# Fitting a nanobody around a tryptophan on CheW

A tryptophan on a helix is the landmark of this site on CheW, a chemotaxis protein from Ramlibacter. Around it lie acidic side chains and a patch of leucines and tyrosines. Every structure and binding outcome here is computed, and none comes from an experiment.

Target sequence: MTESDLLATMDDAPPDAADGSAPFTAPARLLEYRRGGFVAFAPHTTMALLEEPPVTPVPGAPYYCVGLIPWQDGHVPLLDLNTLLQACPPSEPAPLGHALVLAWQAAPGAPLEYGAVCARSLVQMIEVSDGQACDLPSDSDLWPWIAIACFEHGGRAVPVVDTARLFAELRR

Starting nanobody: QVQLQESGGGLVQPGGSLRLSCAASGTDVAEALMGWYRQAPGKERELVASINSDGITRYAESVEGRFTISRDNVKNTLYLQMNSLKPEDTAMYYCRDLILNSWGQGTQVTVSS

In silico complex, binder last:
């Protein structure tokens, strides 16, 4: 195995709640994309958490693309969501952290494609219910274009990011 | 490098119409997430309309039904058709490529009786 593959550790789903819980809960993979800022992904789109993968910078890549990282037999782009959403890179690069590899399809039945996003902390699974639904945050104009839903968790709005929107909407 | 050039602003009476244009180079408007922003004196810049590569549009509530964003992929130009203009629409209007974070210089729209 040529890279650290954490798929097994990321496929752990939380136990179902007791039968008194609403049938309207769904699991979500929570990711910290900036200090105190969180997004979520559908668990089936999350492929692996890579610890400090080697990154190859790509000259001319968009400012929010950190570079390419190895995945399986090839490479995938690594995006910094904080940089994308703020439309401004930080003055100093953060230390390399984790990368969450995500899958997406251009259309139903299309081949899977892969990309990655920076993760500041270990990615965790949570359960969410319709009662947690909330409006998207207003701190970026991009949220409506990449998110399909939003829920309140821990006093914060957590957008649910659609991987096809994220990776297809960013093509050049 | 992305360059965006707005035009079509001017003075118009309430209830009138204007069409703003944004000529783009260095980005393909057919493949981009493009938007129109406005900034009135003493206020923060606000997004009023946007359009993605699939042609899906979004509008601020204050302009919905009155403004229409569109594009001409052959001319690589973004448009904002503004109808039923009100004095509160008076602002400097800017074109933006939201993903590449590139802005135009702006064009002034003034709605005054």
């Amino acid at each position: 195995m040529t890279e650290s593959d954490l798929l097994a550790t990321m496929d752990d789903a939380p136990p179902d709640a007791a039968d008194g819980s609403a049938p309207f809960t769904a699991p979500a993979r929570l990711l910290e994309y900036r200090r105190g800022g969180f997004v979520a992904f559908a668990p089936h789109t999350t492929m692996a958490l890579l610890e400090e993968p080697p990154v190859t910078p790509v000259p001319g890549a968009p400012y929010y693309c950190v570079g390419l990282i190895p995945w399986q037999d090839g490479h995938v782009p690594l995006l910094d969501l904080n940089t994308l959403l703020q439309a401004c890179p930080p003055s100093e690069p953060a230390p390399l952290g984790h990368a969450l590899v995500l899958a997406w399809q251009a259309a139903p039945g299309a081949p899977l494609e892969y990309g990655a996003v920076c993760a500041r902390s270990l990615v965790q699974m949570i359960e969410v219910s319709d009662g947690q639904a909330c409006d998207l945050p207003s701190d970026s104009d991009l949220w409506p274009w990449i998110a399909i839903a939003c829920f309140e968790h821990g006093g914060r709005a957590v957008p649910v990011v659609d991987t096809a929107r994220l990776f297809a909407e960013l093509r050049r | 490098q992305v360059q965006l050039q707005e035009s079509g602003g001017g003075l118009v009476q309430p209830g009138g119409s204007l069409r703003l244009s944004c000529a783009a180079s260095g980005t393909d408007v057919a493949e981009a997430l493009m938007g129109w922003y406005r900034q009135a004196p003493g206020k923060e810049r606000e997004l009023v309309a946007s359009i993605n590569s699939d042609g899906i549009t979004r509008y601020a509530e204050s302009v919905e039904g009155r403004f229409t964003i569109s594009r001409d992929n052959v001319k690589n130009t973004l448009y904002l058709q503004m109808n039923s203009l009100k004095p509160e629409d008076t602002a400097m209007y800017y074109c933006r490529d939201l993903i590449l974070n590139s802005w135009g210089q702006g064009t002034q729209v003034t709605v005054s009786s």

Numbering runs sequentially along each chain, without an antibody scheme. Initially, binder residues L33, S50, N52, I56 and R58 surround target W145, while binder Y37, L47 and R96 meet target D141. CDR3 reaches across the leucines and tyrosines. Each trial changes the best nanobody so far, called the template.

## CDR2 and the edge of CDR3

Trial 1 changes R to I at position 58 in CDR2, and predicted binding to the target is higher. Both side chains lie against target P144 and W145, and binder S53 gains a hydrogen bond to target R172. Isoleucine may suit those nonpolar rings in this setting, though the contacts show no clear packing advantage. This variant becomes the template.

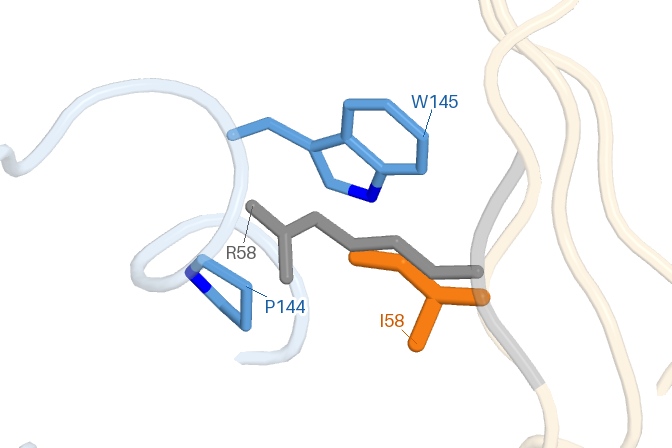
R to I at position 58, with the old side chain gray, the new one orange, and target P144 and W145 blue. In every panel, a dashed line is a polar contact in that particular model; the text follows the consensus of the predictions, so the two can differ.

Relative to the template, L to E at position 100 in CDR3 makes the modelled interaction neither stronger nor weaker. Either residue only grazes target Y63, which may be why a charge is tolerated. Binder S53 loses contact with target R172, and the template stays.

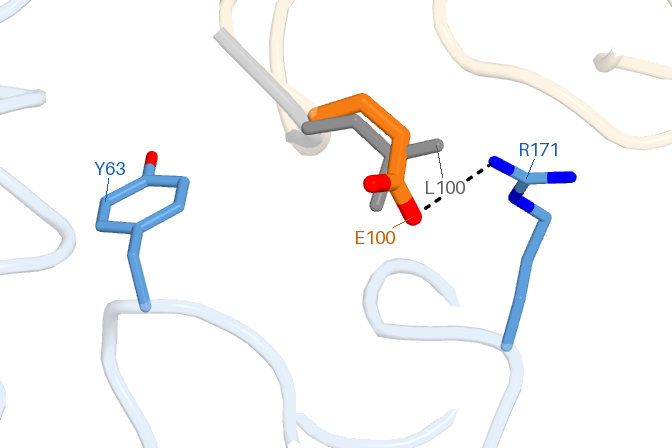
L to E at position 100, near target Y63 and R171.

## The loops around target W145 and R172

The variant with L to M at position 33, S to W at 53 and N to T at 101 is set against the template, and its predicted binding is far inferior. In the template, L33 touches target W145, S53 hydrogen-bonds to target R172, and N101 to the backbone of target A87. The variant cannot be placed reliably, so crowding by the new tryptophan is only a guess.

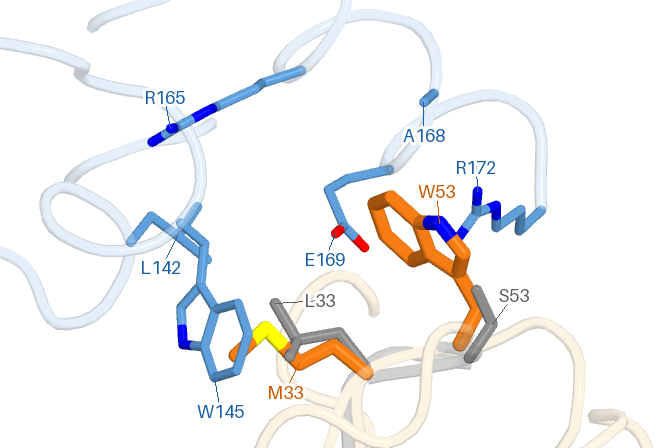
S to W at position 53 and L to M at 33, overlaid on the template's pose near target W145, E169 and R172.

For A to K at position 32 in CDR1, computed binding is steady. Alanine has no consistent contact, whereas the longer lysine hydrogen-bonds to the backbone of target R172. That bond may merely replace one with water, and the change is set aside.

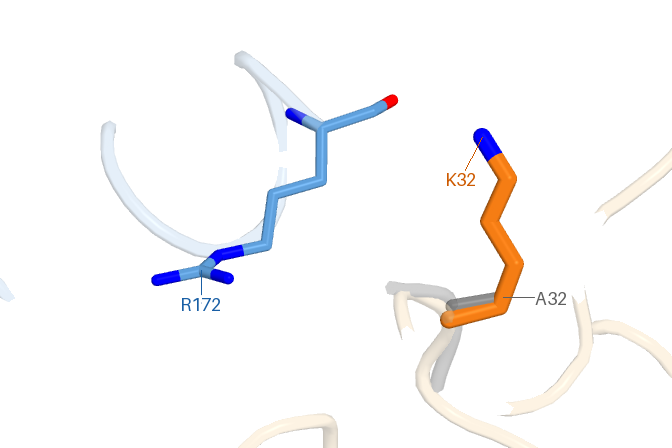
A to K at position 32, beside target R172.

Together, N to Y at position 52, S to N at 53 and R to S at 96 make the predicted interaction much weaker than the template's. They replace N52, which touches target W145 and hydrogen-bonds to target E169, S53, which bonds to target R172, and R96, which forms a salt bridge with target D141. Serine cannot supply that charge, but no dependable pose emerges and the blame cannot be divided.

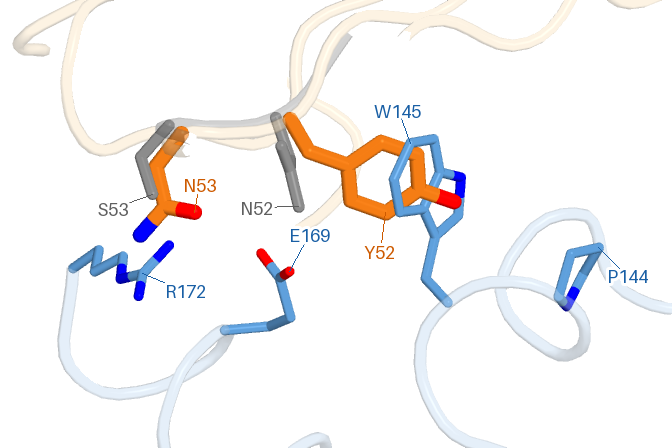
N to Y at position 52 and S to N at 53, overlaid on the template's pose near target W145, E169 and R172.

## The periphery of the interface

With D to N at position 97 in CDR3, predicted binding is indistinguishable from the template's. The change removes a negative charge, but neither residue keeps in contact with CheW. The template stays.

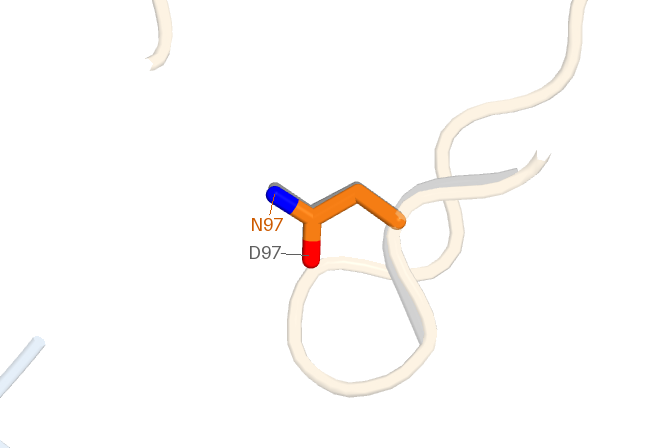
D to N at position 97, with no target residue near enough to draw.

For I to Q at position 56 in CDR2, modelled binding holds level. Glutamine rests on target W145 as isoleucine does, suggesting that this spot need not be strictly hydrophobic. Binder S53 lets go of target R172, and the template is unchanged.

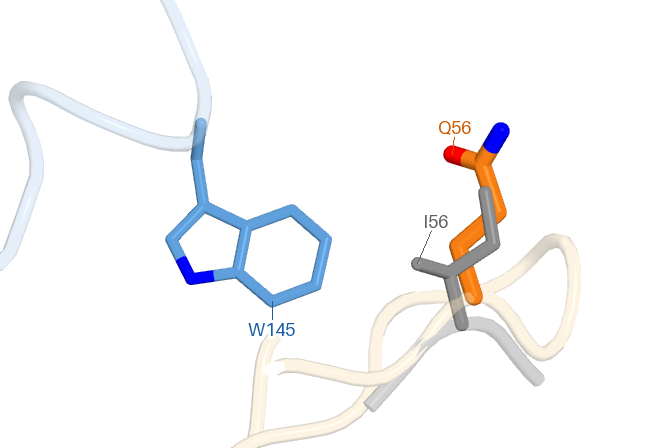
I to Q at position 56, against target W145.

Combining I to Q at position 56, I back to R at 58 and L to E at 100 makes the predicted interaction stronger. Q56 still touches target W145, R58 covers target P144 and W145, and E100 skims target Y63. Binder I99 gains contact with target L84.

These contacts hardly explain the gain, since two changes are neutral alone and the third undoes an improvement. The preference at 58 apparently depends on the surrounding sequence. All three enter the template.

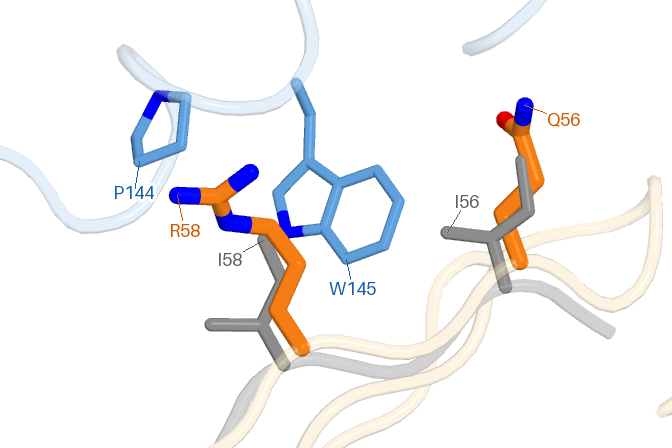
I to R at position 58 and I to Q at 56, beside target P144 and W145.

The variant pairing A to K at position 32 with D to N at 97 is compared with this template, and its computed binding is superior. K32 now leans on target R172, N97 still has no stable target contact, and binder S53 gains hydrogen bonds to target E169. Both changes make the binder more positive, which might suit the acidic residues of the site, although each is neutral alone on the earlier template. Both are carried forward.

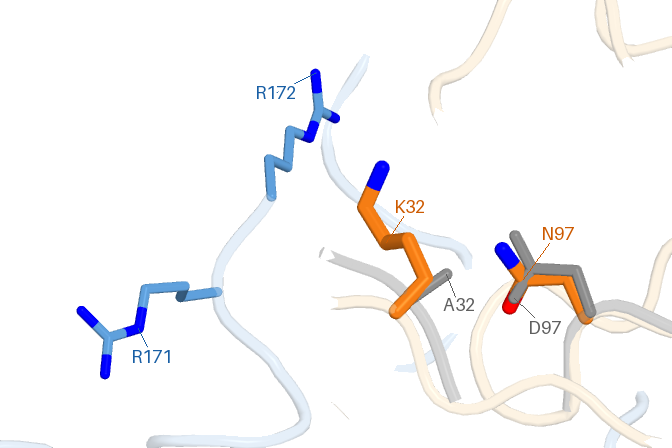
A to K at position 32 and D to N at 97, with target R171 and R172.

## Around target L142 and E169

For L to V at position 33 in CDR1, predicted binding is lower. Valine keeps the contact with target W145 and adds target L142 and E169, including a backbone hydrogen bond to the latter. Binder L98 also reaches target D141, but binder N52 loses its hydrogen bond to target E169. Perhaps the shorter side chain makes the loops settle differently: a longer contact list need not mean a better fit.

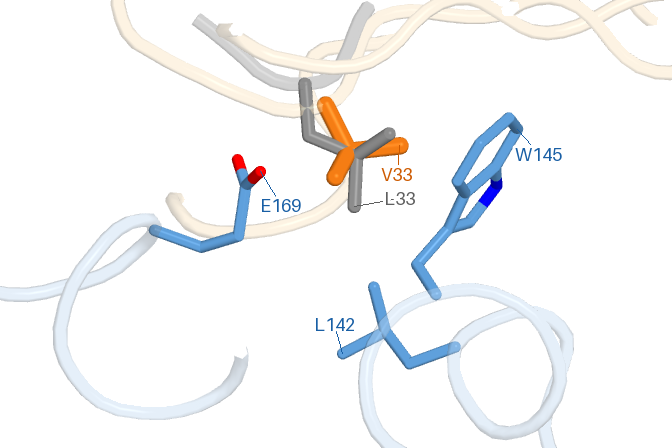
L to V at position 33, among target L142, W145 and E169.

Relative to the template, L to D at position 33, I to L at 99 and E to L at 100 make the modelled interaction far weaker. No trustworthy pose results. Aspartate would bring a charge to where L33 meets target W145, and leucine would reshape I99's fit against target Y64, L142, E169 and L170. Either could be costly, but neither is isolated.

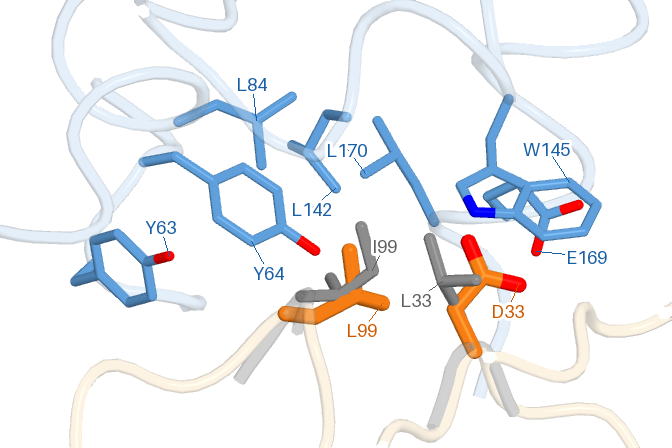
I to L at position 99 and L to D at 33, overlaid on the template's pose near target Y64, L142, W145 and L170.

The variant with only S to N at position 53 is far inferior to the template in predicted binding. Serine's hydrogen bonds to target E169 give way to a bond with the backbone of target A168. Binder R96 trades its salt bridge with target D141 for a bond to the backbone of target A87. Binder K32 leaves target R172, and binder N101 shifts from target Y63 toward C88 and P89. The larger side chain seems to disturb the seating well beyond CDR2.

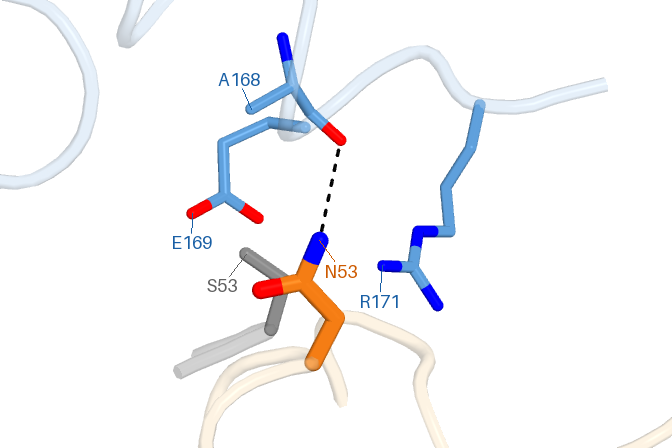
S to N at position 53, near target A168, E169 and R171.

For K to D at position 32, N to Y at 52 and L to V at 98, computed binding is much lower. This reverses the charge beside target R172, replaces the amide bonded to target E169 and shortens the side chain against target L142. With the variant's placement uncertain, the cause remains open.

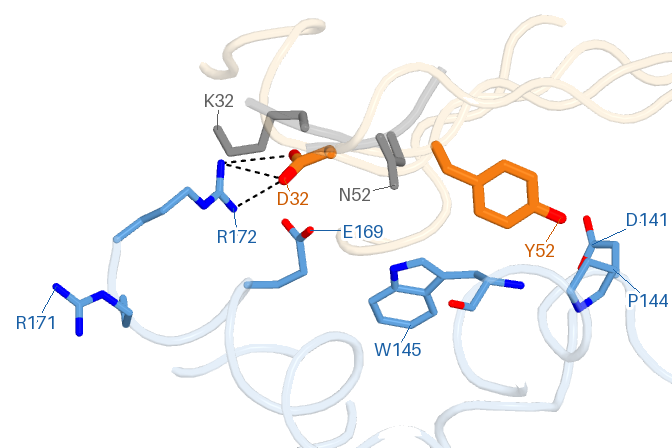
N to Y at position 52 and K to D at 32, with target W145, E169 and R172.

## CDR3 and the base of CDR2

Changing N to W at position 52, R to V at 96 and N to V at 101 makes the predicted interaction far weaker. The template uses these residues to bond with target E169, D141 and A87, respectively. Valine side chains offer neither charge nor hydrogen bonds, a plausible cost, but there is no reliable pose to check.

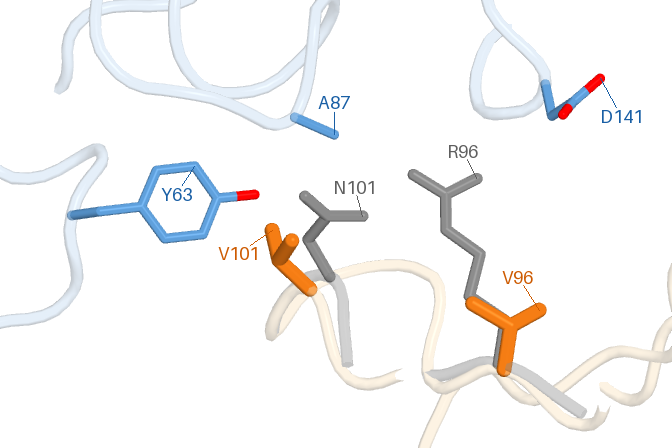
N to V at position 101 and R to V at 96, overlaid on the template's pose near target Y63, A87 and D141.

Set against the template, the variant with R to V at position 58, I to F at 99 and N to D at 101 has greatly inferior modelled binding. V58 keeps target W145 but loses P144. F99 reaches target L84 but gives up L170 and the backbone hydrogen bond to Y63, while D101 loses the bond to target A87. Binder N52 and S53 also lose bonds to target E169, and new bonds to target R172 apparently do not compensate.

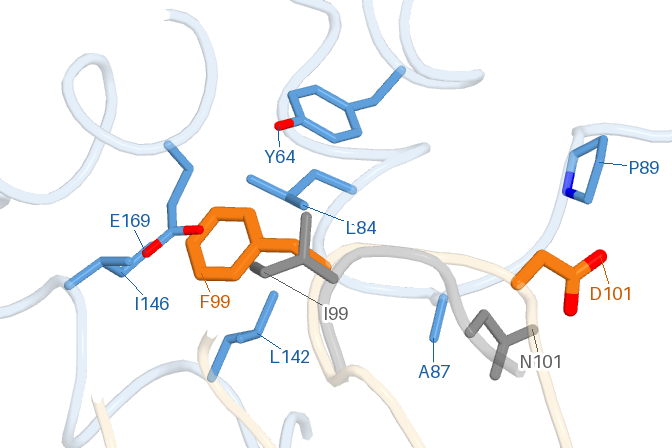
I to F at position 99 and N to D at 101, among target Y64, L84, A87, P89 and L142.

For S to I at position 50 in CDR2, predicted binding is sharply lower. Serine both touches and hydrogen-bonds to target W145. Isoleucine lacks the hydroxyl and probably crowds the ring, though the variant yields no convincing pose to confirm this.

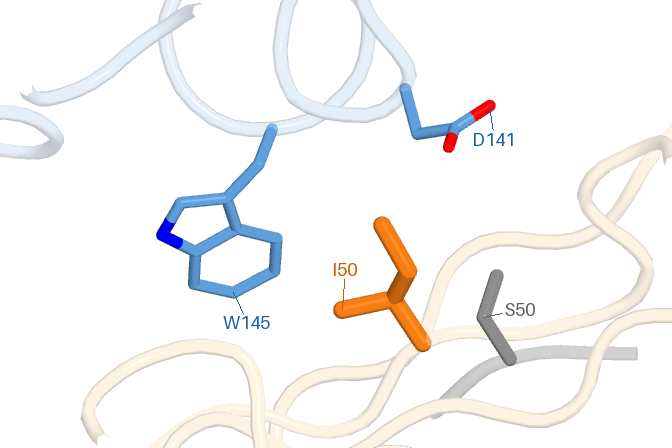
S to I at position 50, beside target D141 and W145.

## The whole interface

The best design comes from trial 9, with a confidently modelled interface and predicted binding far above the start. It differs from the starting nanobody by K32, Q56, N97 and E100.

Final sequence: QVQLQESGGGLVQPGGSLRLSCAASGTDVAEKLMGWYRQAPGKERELVASINSDGQTRYAESVEGRFTISRDNVKNTLYLQMNSLKPEDTAMYYCRNLIENSWGQGTQVTVSS

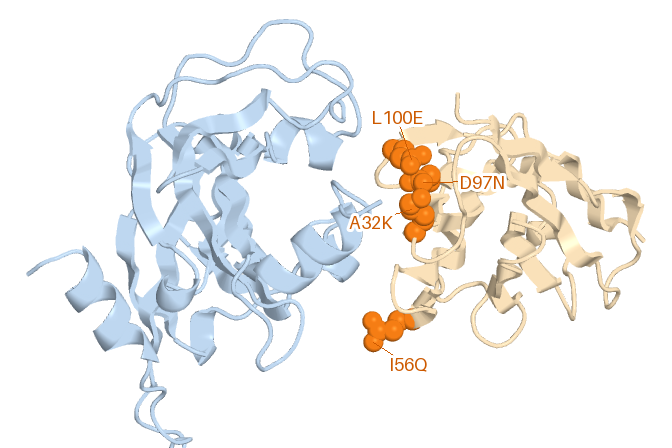
The final complex, with CheW pale blue, the nanobody pale orange and side chains that differ from the start as orange spheres.

The predictions favor surrounding target W145 with a small hydrogen-bonding residue at binder position 50 and leucine over valine at 33, while serine at 53 faces target E169. Single changes support these choices, so avoid added bulk at 50 and 53.

They also favor keeping binder Y37, L47 and the positive R96 against target D141, the amide of N52 toward target E169, aliphatic L98 and I99 on the hydrophobic patch, and N101 at the backbone of target A87. That evidence is looser, since these positions are changed only in groups or not at all.

Binder positions 32, 56, 58, 97 and 100 leave room to explore. Polar or charged side chains there give the best predicted binding in combination, even where they show no benefit alone. Avoid trading away the bonds to target D141 and E169 for extra contacts elsewhere.